Q: The target has only one cysteine, and it lies in the site to be bound, with aromatic residues close by. The protein is a restriction endonuclease domain-containing protein from Microcystis, and the sequence may be one domain of it.
Target sequence: MRKKAIYERTFRTPDYFIYDPFDGNSLQGWHLGADQRYHSLERNERGWLWCETLGYWLGTWEGTIDRETAIWARFYDPEGNLIPLPEEAAQEQAAAAQEQAAAAQEQLNATQQALEAERQRSQQLAARLREMGIEL
The binder is a 65-residue minibinder.
Starting design: MRAVLIGNVYVFPLEGEDRRGREALLIFPTRDPDFDAEEAARLNFPDIVVEGGDPRFLRFFRRRR

Predicted complex (target, then binder):
């Protein structure tokens, strides 16, 4: 008996799933129990399956990816929020950075305007004091 | 690479074909980056023929070949 074959049989995946891409209701999954047998996973009320290895739900999502519209198999967090693809996550981070930069620029503009107004007020007050004979 | 990394878990998607000629997406989440997904498919889905190709994670193309 080959050592590699014996070794590989002892490293079975804890979860696995199958999905027929032409049938959005076909999502099936199994979890390896303590009895070393796979048990069929039950769907939640949304038809999603719990993936214990990830700590996420595996469900379906209807939409467009890479210009293809389909009912995709996708992961959701424990609260039911869609896990973004790497491309989607990068777009979210870029948008957030742009908003932070814009907010920082608005704060700088407001601070510069306030500083200039205070400089003008100080100059006016100093001029007024000099008219009254007070030296600064 | 034929896996997508989510957190510390590698997710291996494979495309296969059942006895009726229907396409099937097989999904194997694991912490082992060297996981043999084709062998796992043969063990867990013996009635599905896994063909070579370039499967993409959690993605299905509705293209006819």
How does it meet that cysteine?

A: Through Pro29, near the end of a binder strand. Pro29 lies against the target's Cys51, Asp15, Phe17 and Thr53. Earlier in the same strand, binder Leu25 and Ile27 form backbone hydrogen bonds with target Tyr19 and Phe17. All the structures here are modelled, and every gain or loss in binding is a prediction drawn from them, not a measurement.

Q: I need a binder at least as good as the incumbent, for now the starting design. Does the Pro29 to Val candidate clear that bar?

A: No, it is predicted to fall far short, and the starting design stays the incumbent. Val29 still touches target Phe17, Cys51 and Thr53, reaches Leu54, and gains a backbone hydrogen bond with Asp15. But the whole binder shifts, and its Ile6 loses Leu54 and Tyr56. The local contacts look no poorer, so they don't explain the result.

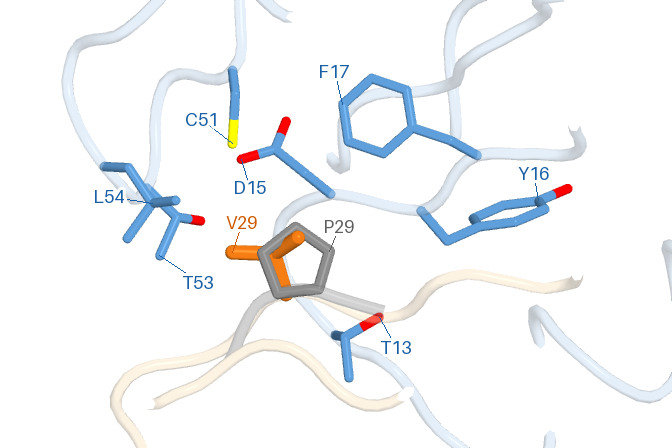
Pro29 to Val, with the old side chain in gray, the new one in orange and target residues, including Asp15, Phe17, Cys51 and Thr53, in blue. Each close-up shows one of several predicted models, with close polar atoms joined by dashes; the text counts only contacts that most of the models share.

Q: Quick sanity check on a triple candidate: Leu25 to Met, Phe60 to Leu and Arg63 to Val. Leu25 pairs with target Tyr19 and covers it, Phe60 rests on Trp72, and Arg63 only grazes Glu68. Gain, loss or wash?

A: A large predicted loss; nothing is carried forward. Met25 keeps Tyr19 and adds Pro21, and Leu60 keeps Trp72, but Val63 finds no lasting partner. The binder shifts, and its Asn44 leaves Tyr16. Valine lacks the charge arginine could offer Glu68, which may contribute, but the three mutations can't be separated.

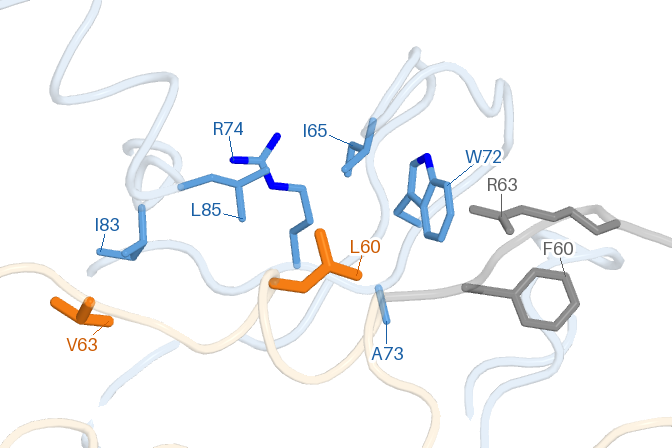
Phe60 to Leu and Arg63 to Val, with the old binder laid onto the new pose, near target Trp72, Ala73 and Arg74.

Q: After Leu26 to Met alone, how well does this binder bind? Leu26 sits on target Ile18.

A: Probably far less well than before, so Leu26 stays. The model can't place this candidate reliably on the target, so there are no new contacts to read. Methionine is also greasy and similar in size, so simple chemistry doesn't explain the drop.

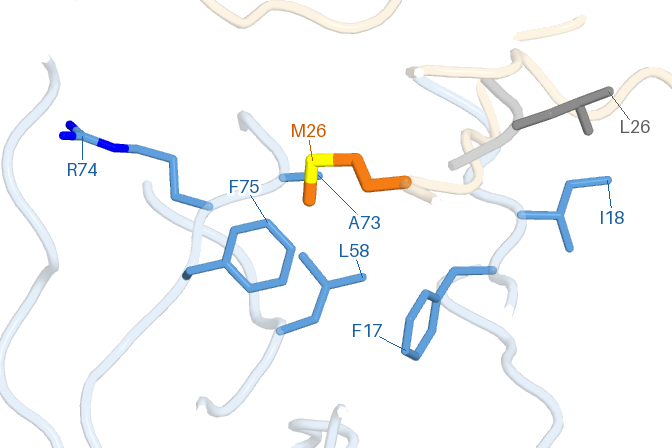
Leu26 to Met, with the variant laid onto the earlier design's pose, near target Phe17, Ile18 and Phe75.

Q: Would Phe60 to Ser be a step backward for this binder? Phe60 rests on target Trp72.

A: Yes, predicted binding worsens by a wide margin, and the mutation is dropped. Ser60 has no steady contact, and the binder shifts: Val9 trades Thr53 and Leu54 for Phe75. A small polar serine can't replace the aromatic contact with Trp72, which is a plausible part of the loss.

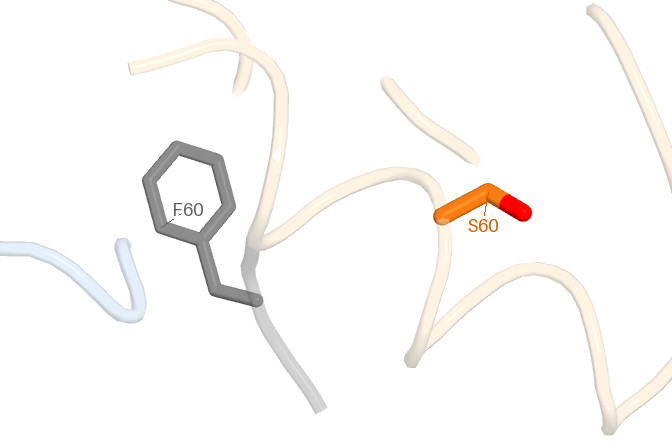
Phe60 to Ser, with the old binder laid onto the new pose and no target residue close enough to be drawn.

Q: Next, Arg22 to Asn, Leu25 to Glu and Arg63 to Glu together. Arg22 grazes target Asp20, Leu25 pairs with and covers Tyr19, and Arg63 grazes Glu68. Does this candidate match the incumbent or better?

A: No, it is expected to fall far short, and the starting design still stands. No dependable placement emerges, so no new contacts can be cited. Glu63 would bring a negative charge towards the target's own Glu68, a likely handicap, though any of the three could be to blame.

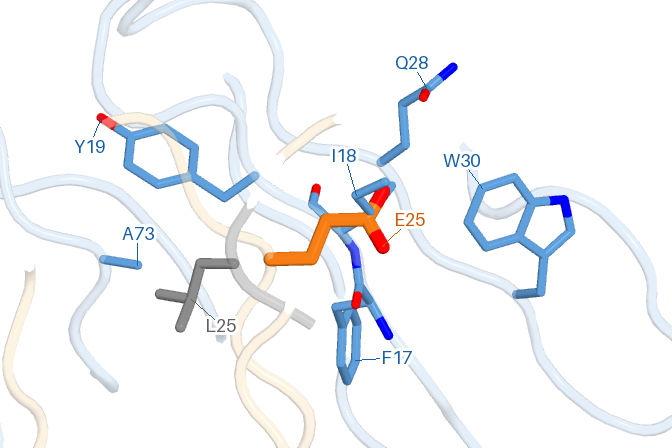
Leu25 to Glu, with the variant laid onto the earlier design's pose, near target Ile18, Tyr19 and Trp30.

Q: Sanity check on Ala24 to Val, Pro29 to Val and Phe61 to Leu in one candidate. Ala24 touches target Ile18, Pro29 touches Asp15, Phe17, Cys51 and Thr53, and Phe61 touches Glu68. Gain, loss or wash?

A: A predicted gain, and all three mutations enter the incumbent. Val29 again forms the backbone hydrogen bond with Asp15 and keeps Phe17, Cys51 and Thr53. Val24 lightly meets Ile18 and Tyr19, while Leu61 leaves Glu68 for light contact with Trp72, Ala73 and Arg74. Since Val29 alone did badly, the benefit seems to depend on its companions, but which one matters is unresolved.

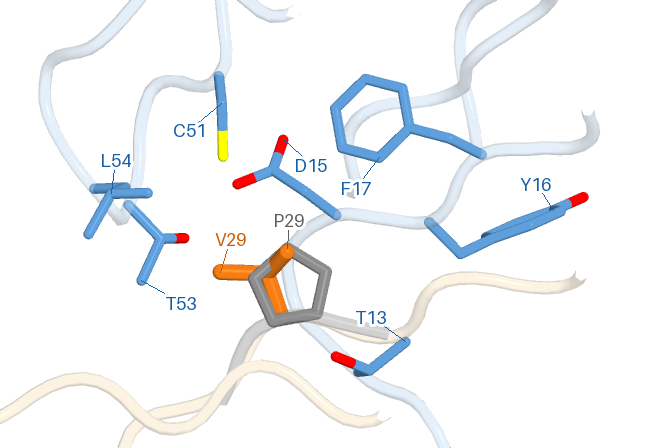
Pro29 to Val in the triple candidate, near target Asp15, Phe17, Cys51 and Thr53.

Q: After Leu26 to Phe and Val29 to Tyr, how well does it bind? Leu26 sits on target Ile18; Val29 pairs with Asp15 and touches Phe17, Cys51 and Thr53.

A: Probably far less well than before, so both revert. The model again finds no trustworthy placement. Both new side chains are bulky aromatics, and one or both may be too large for the space, though the pair can't be split.

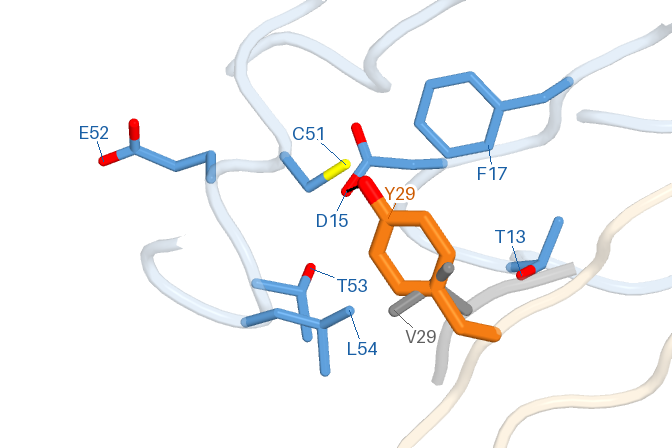
Val29 to Tyr, near target Asp15, Phe17, Cys51 and Thr53.

Q: Would Glu23 to Pro, Leu26 to Trp and Phe60 to Met be a step backward? Glu23 touches target Pro21 and Phe22, Leu26 touches Ile18, and Phe60 now touches Phe75.

A: Yes, binding is predicted to worsen plainly, and the incumbent is unchanged. Pro23 and Trp26 keep their predecessors' contacts, while Met60 swaps Phe75 for Trp72. With so much preserved, the contacts don't show why it loses.

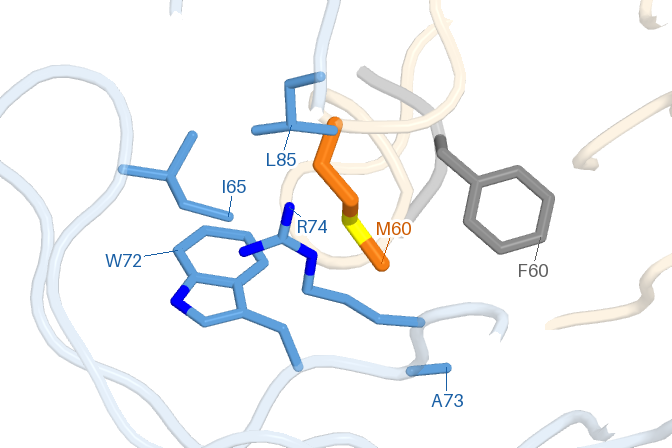
Phe60 to Met, with the old binder laid onto the new pose, near target Trp72, Ala73 and Leu85.

Q: Does a candidate with Ile6 to Leu, Phe28 to Leu and Val29 to Arg clear the incumbent's bar? Ile6 touches target Leu54 and Tyr56, Phe28 touches Thr13 and Tyr16, and Val29 has the partners already described.

A: No, it falls far short by prediction, and none is kept. Leu6 retains only Leu54, Leu28 moves to Phe11, and Arg29 pairs with the backbone of Arg12 and lies against Pro14. The binder shifts, and Leu25 loses its backbone bond with Tyr19. A charged arginine probably suits the surface around Phe17 and Cys51 poorly, but the mutations came together.

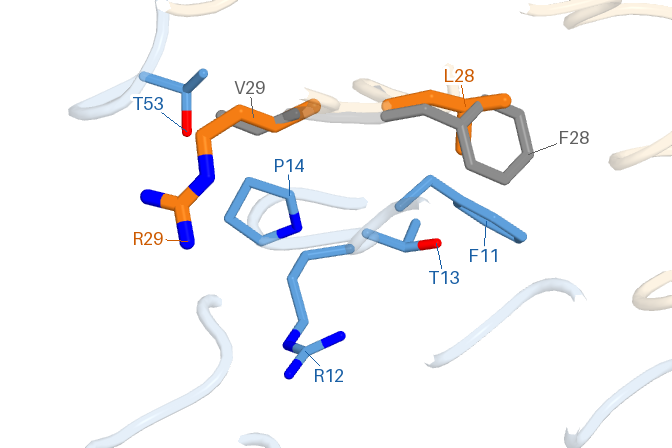
Val29 to Arg and Phe28 to Leu, with the old binder laid onto the new pose, near target Phe11, Arg12, Thr13 and Pro14.

Q: Val11 to Tyr, where Val11 touches target Phe75: gain, loss or wash?

A: A large loss, according to the model, and Val11 stays. The candidate has no reliable placement. Tyrosine is much larger than valine and may simply not fit here.

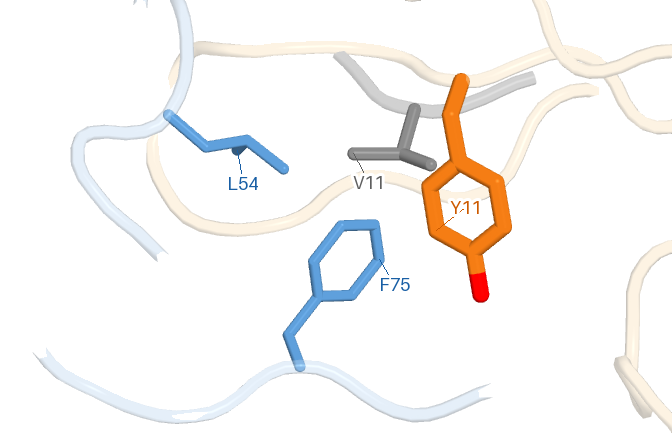
Val11 to Tyr, near target Leu54 and Phe75.

Q: After Asn44 to Leu, how well does this binder bind? Asn44, on the binder's helix, only brushes target Phe11.

A: Probably better than before, and Leu44 joins the incumbent. It now rests against target Tyr7, Tyr16 and Tyr38. Elsewhere, the Thr30 side chain hydrogen-bonds to the backbone of Arg12, and Phe45 touches Trp30. A greasy leucine likely suits this cluster of aromatic rings better than polar asparagine.

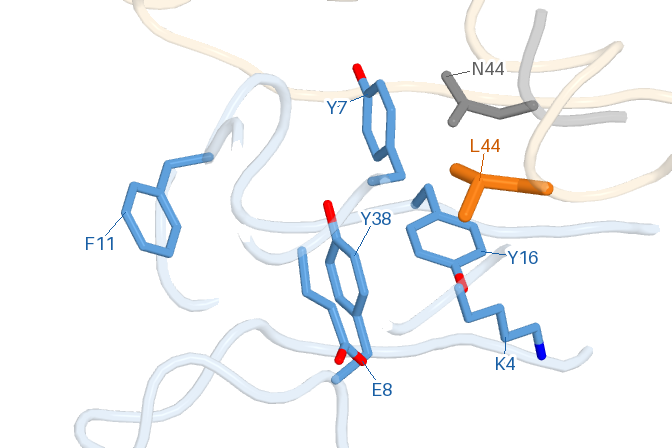
Asn44 to Leu, near target Tyr7, Phe11, Tyr16 and Tyr38.

Q: Would Glu23 to Gln with Phe35 to Leu be a step backward? Glu23 now lightly touches target Asp20, Pro21 and Phe22; Phe35 touches Arg12 and Thr13.

A: No, a predicted step forward, and both are carried forward. Each new side chain keeps its predecessor's contacts, and binder Asp32 gains a salt bridge with target Arg12. Glutamine also removes a negative charge near Asp20, which may help, though the two mutations' shares are unknown.

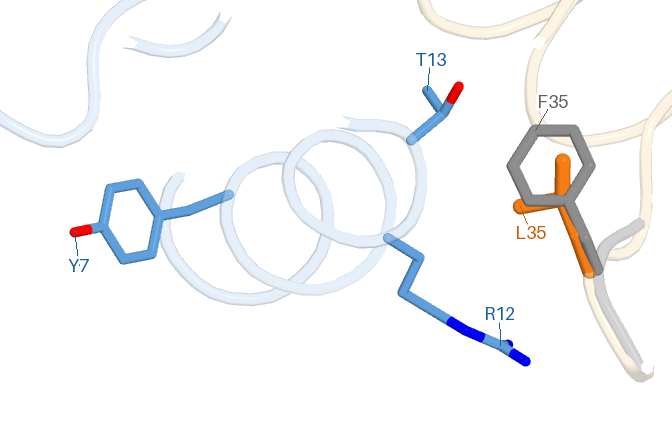
Phe35 to Leu, near target Tyr7, Arg12 and Thr13.

Q: Leu26 to Met again, this time on the new incumbent, with Leu26 still on target Ile18. Is it at least as good?

A: Yes, it is predicted to match it, though without a gain the incumbent keeps Leu26. Met26 holds Ile18, and Arg63 reaches Phe22. The similar size and greasiness of the two side chains fit a tie here; why the same swap failed on the starting design remains unclear.

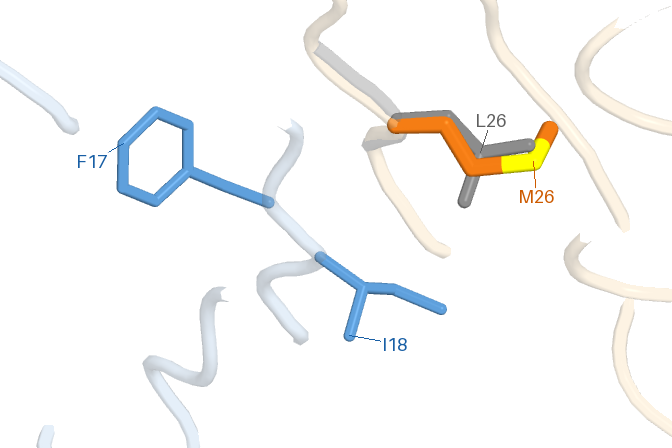
Leu26 to Met in the later background, near target Phe17 and Ile18.

Q: Asn8 to Asp, Phe12 to Tyr and Phe60 to Ser together, at three positions that now have no steady target contact: gain, loss or wash?

A: A wash, as far as the model can tell, and the incumbent stays. Asp8 and Tyr12 still touch nothing steadily, while Ser60 meets Trp72. Phe57 reaches Phe75, and Arg62 forms a salt bridge with Glu68. Phe60 had no contact to lose in this background, which may be why serine is tolerated.

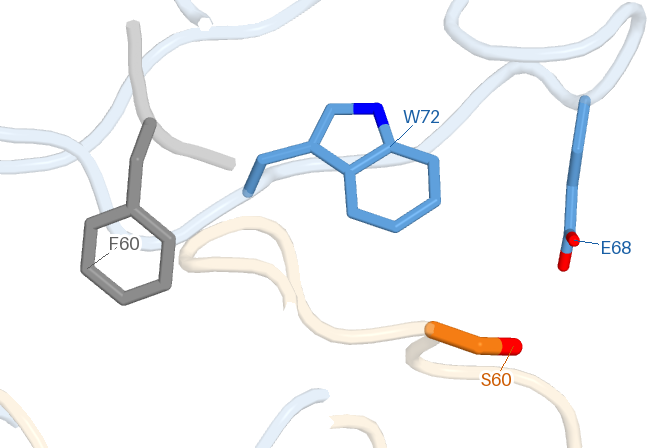
Phe60 to Ser in the later background, with the old binder laid onto the new pose, near target Glu68 and Trp72.

Q: After Phe57 to Leu, how well does it bind? Phe57 has no steady partner on the target.

A: Probably about as well as before, so Phe57 is retained. Leu57 has no steady partner either, though Phe60 picks up Trp72. A swap between greasy residues away from the contacts would be expected to matter little.

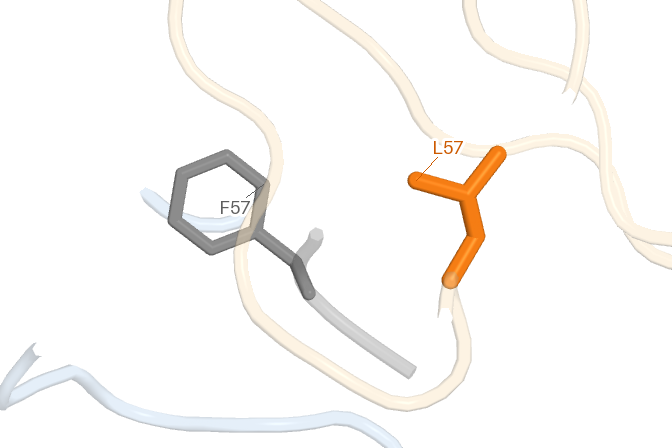
Phe57 to Leu, with the old binder laid onto the new pose and no target residue close enough to be drawn.

Q: Would Thr30 to Ile with Leu44 to Phe set this binder back? The Thr30 side chain hydrogen-bonds to the backbone of target Arg12, and Leu44 touches Thr10, Tyr16 and Tyr38.

A: Yes, predicted binding worsens greatly, and both are rejected. Ile30 touches Thr13 and Pro14, and Phe44 meets Lys4, Tyr7, Tyr16 and Tyr38. But Arg31 loses its hydrogen bond to the Thr53 backbone, and Asp32 its salt bridge with Arg12. Isoleucine's side chain can't hydrogen-bond as threonine's does, a probable cost, though Phe44 may share the blame.

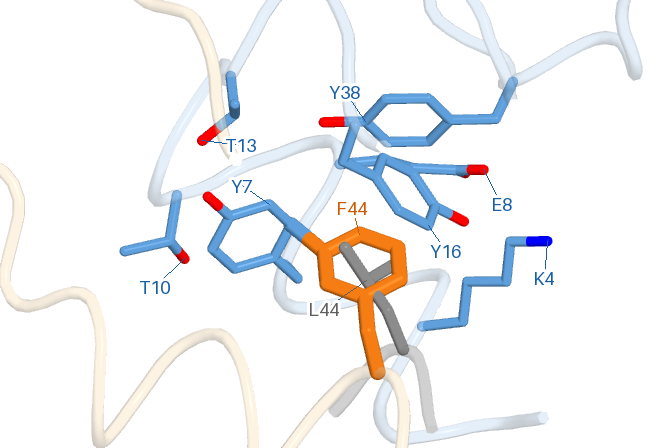
Leu44 to Phe, near target Lys4, Tyr7, Tyr16 and Tyr38.

Q: Does Asn8 to Asp alone, at a loop position with no steady target contact, reach the incumbent's level?

A: Yes, it is predicted to match it, and the incumbent keeps Asn8. Asp8 still touches nothing steadily. Arg59 gains a salt bridge with Asp66 while Phe28 loses Thr13. A residue this far from the target's contacts would be expected to have little effect.

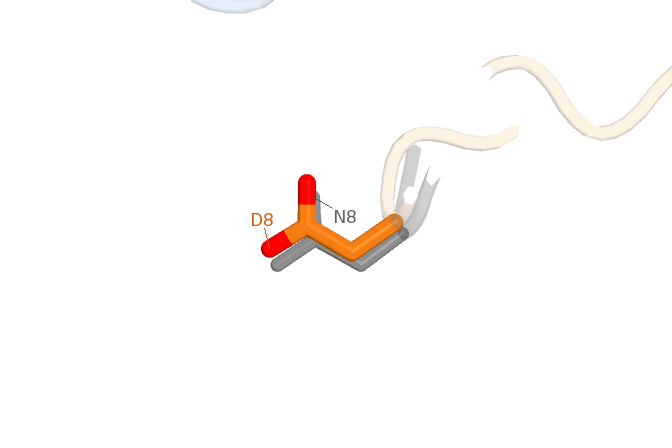
Asn8 to Asp, with no target residue close enough to be drawn.

Q: So which design is the overall best?

A: The one completed by Glu23 to Gln and Phe35 to Leu. It also carries Ala24 to Val, Pro29 to Val, Phe61 to Leu and Asn44 to Leu, and is predicted to bind far better than the starting design.
Final design: MRAVLIGNVYVFPLEGEDRRGRQVLLIFVTRDPDLDAEEAARLLFPDIVVEGGDPRFLRFLRRRR

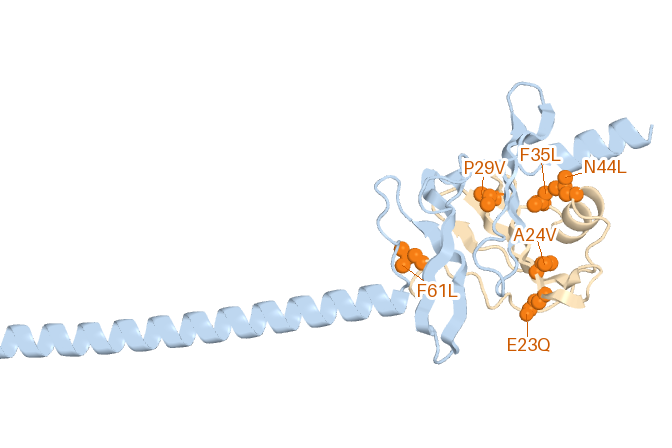
The whole final complex, with the target in pale blue, the binder in pale orange and the side chains that differ from the start as orange spheres.

Q: What does this target want from a binder?

A: The predictions favor a strand paired with target residues Asp15 to Tyr19, with binder Leu25, Ile27 and Val29 supplying backbone hydrogen bonds. Position 29 favors a compact, greasy valine over Phe17, Cys51 and Thr53, but only in the right background: alone on the starting design it did badly. Tyrosine and arginine there both came in losing combinations, so they are best avoided, with some doubt.

Position 26 wants a greasy side chain on Ile18. Leucine is the safe choice, methionine ties only in the later background, and phenylalanine and tryptophan appeared only in losing groups. Position 11 should stay a small valine, not tyrosine. On the helix, position 44 wants leucine among Tyr16, Tyr38 and Thr10; asparagine is weaker, and phenylalanine is doubtful.

Around Arg12, keep polar and charged partners: Thr30 for its backbone and Asp32 for its charge. Arg31 should stay free to reach the Thr53 backbone. Positions 8 and 57 tolerate the swaps tried, so they offer little to gain. Position 60 depends on background: serine alone hurts the starting design, yet is tolerated later alongside two other mutations.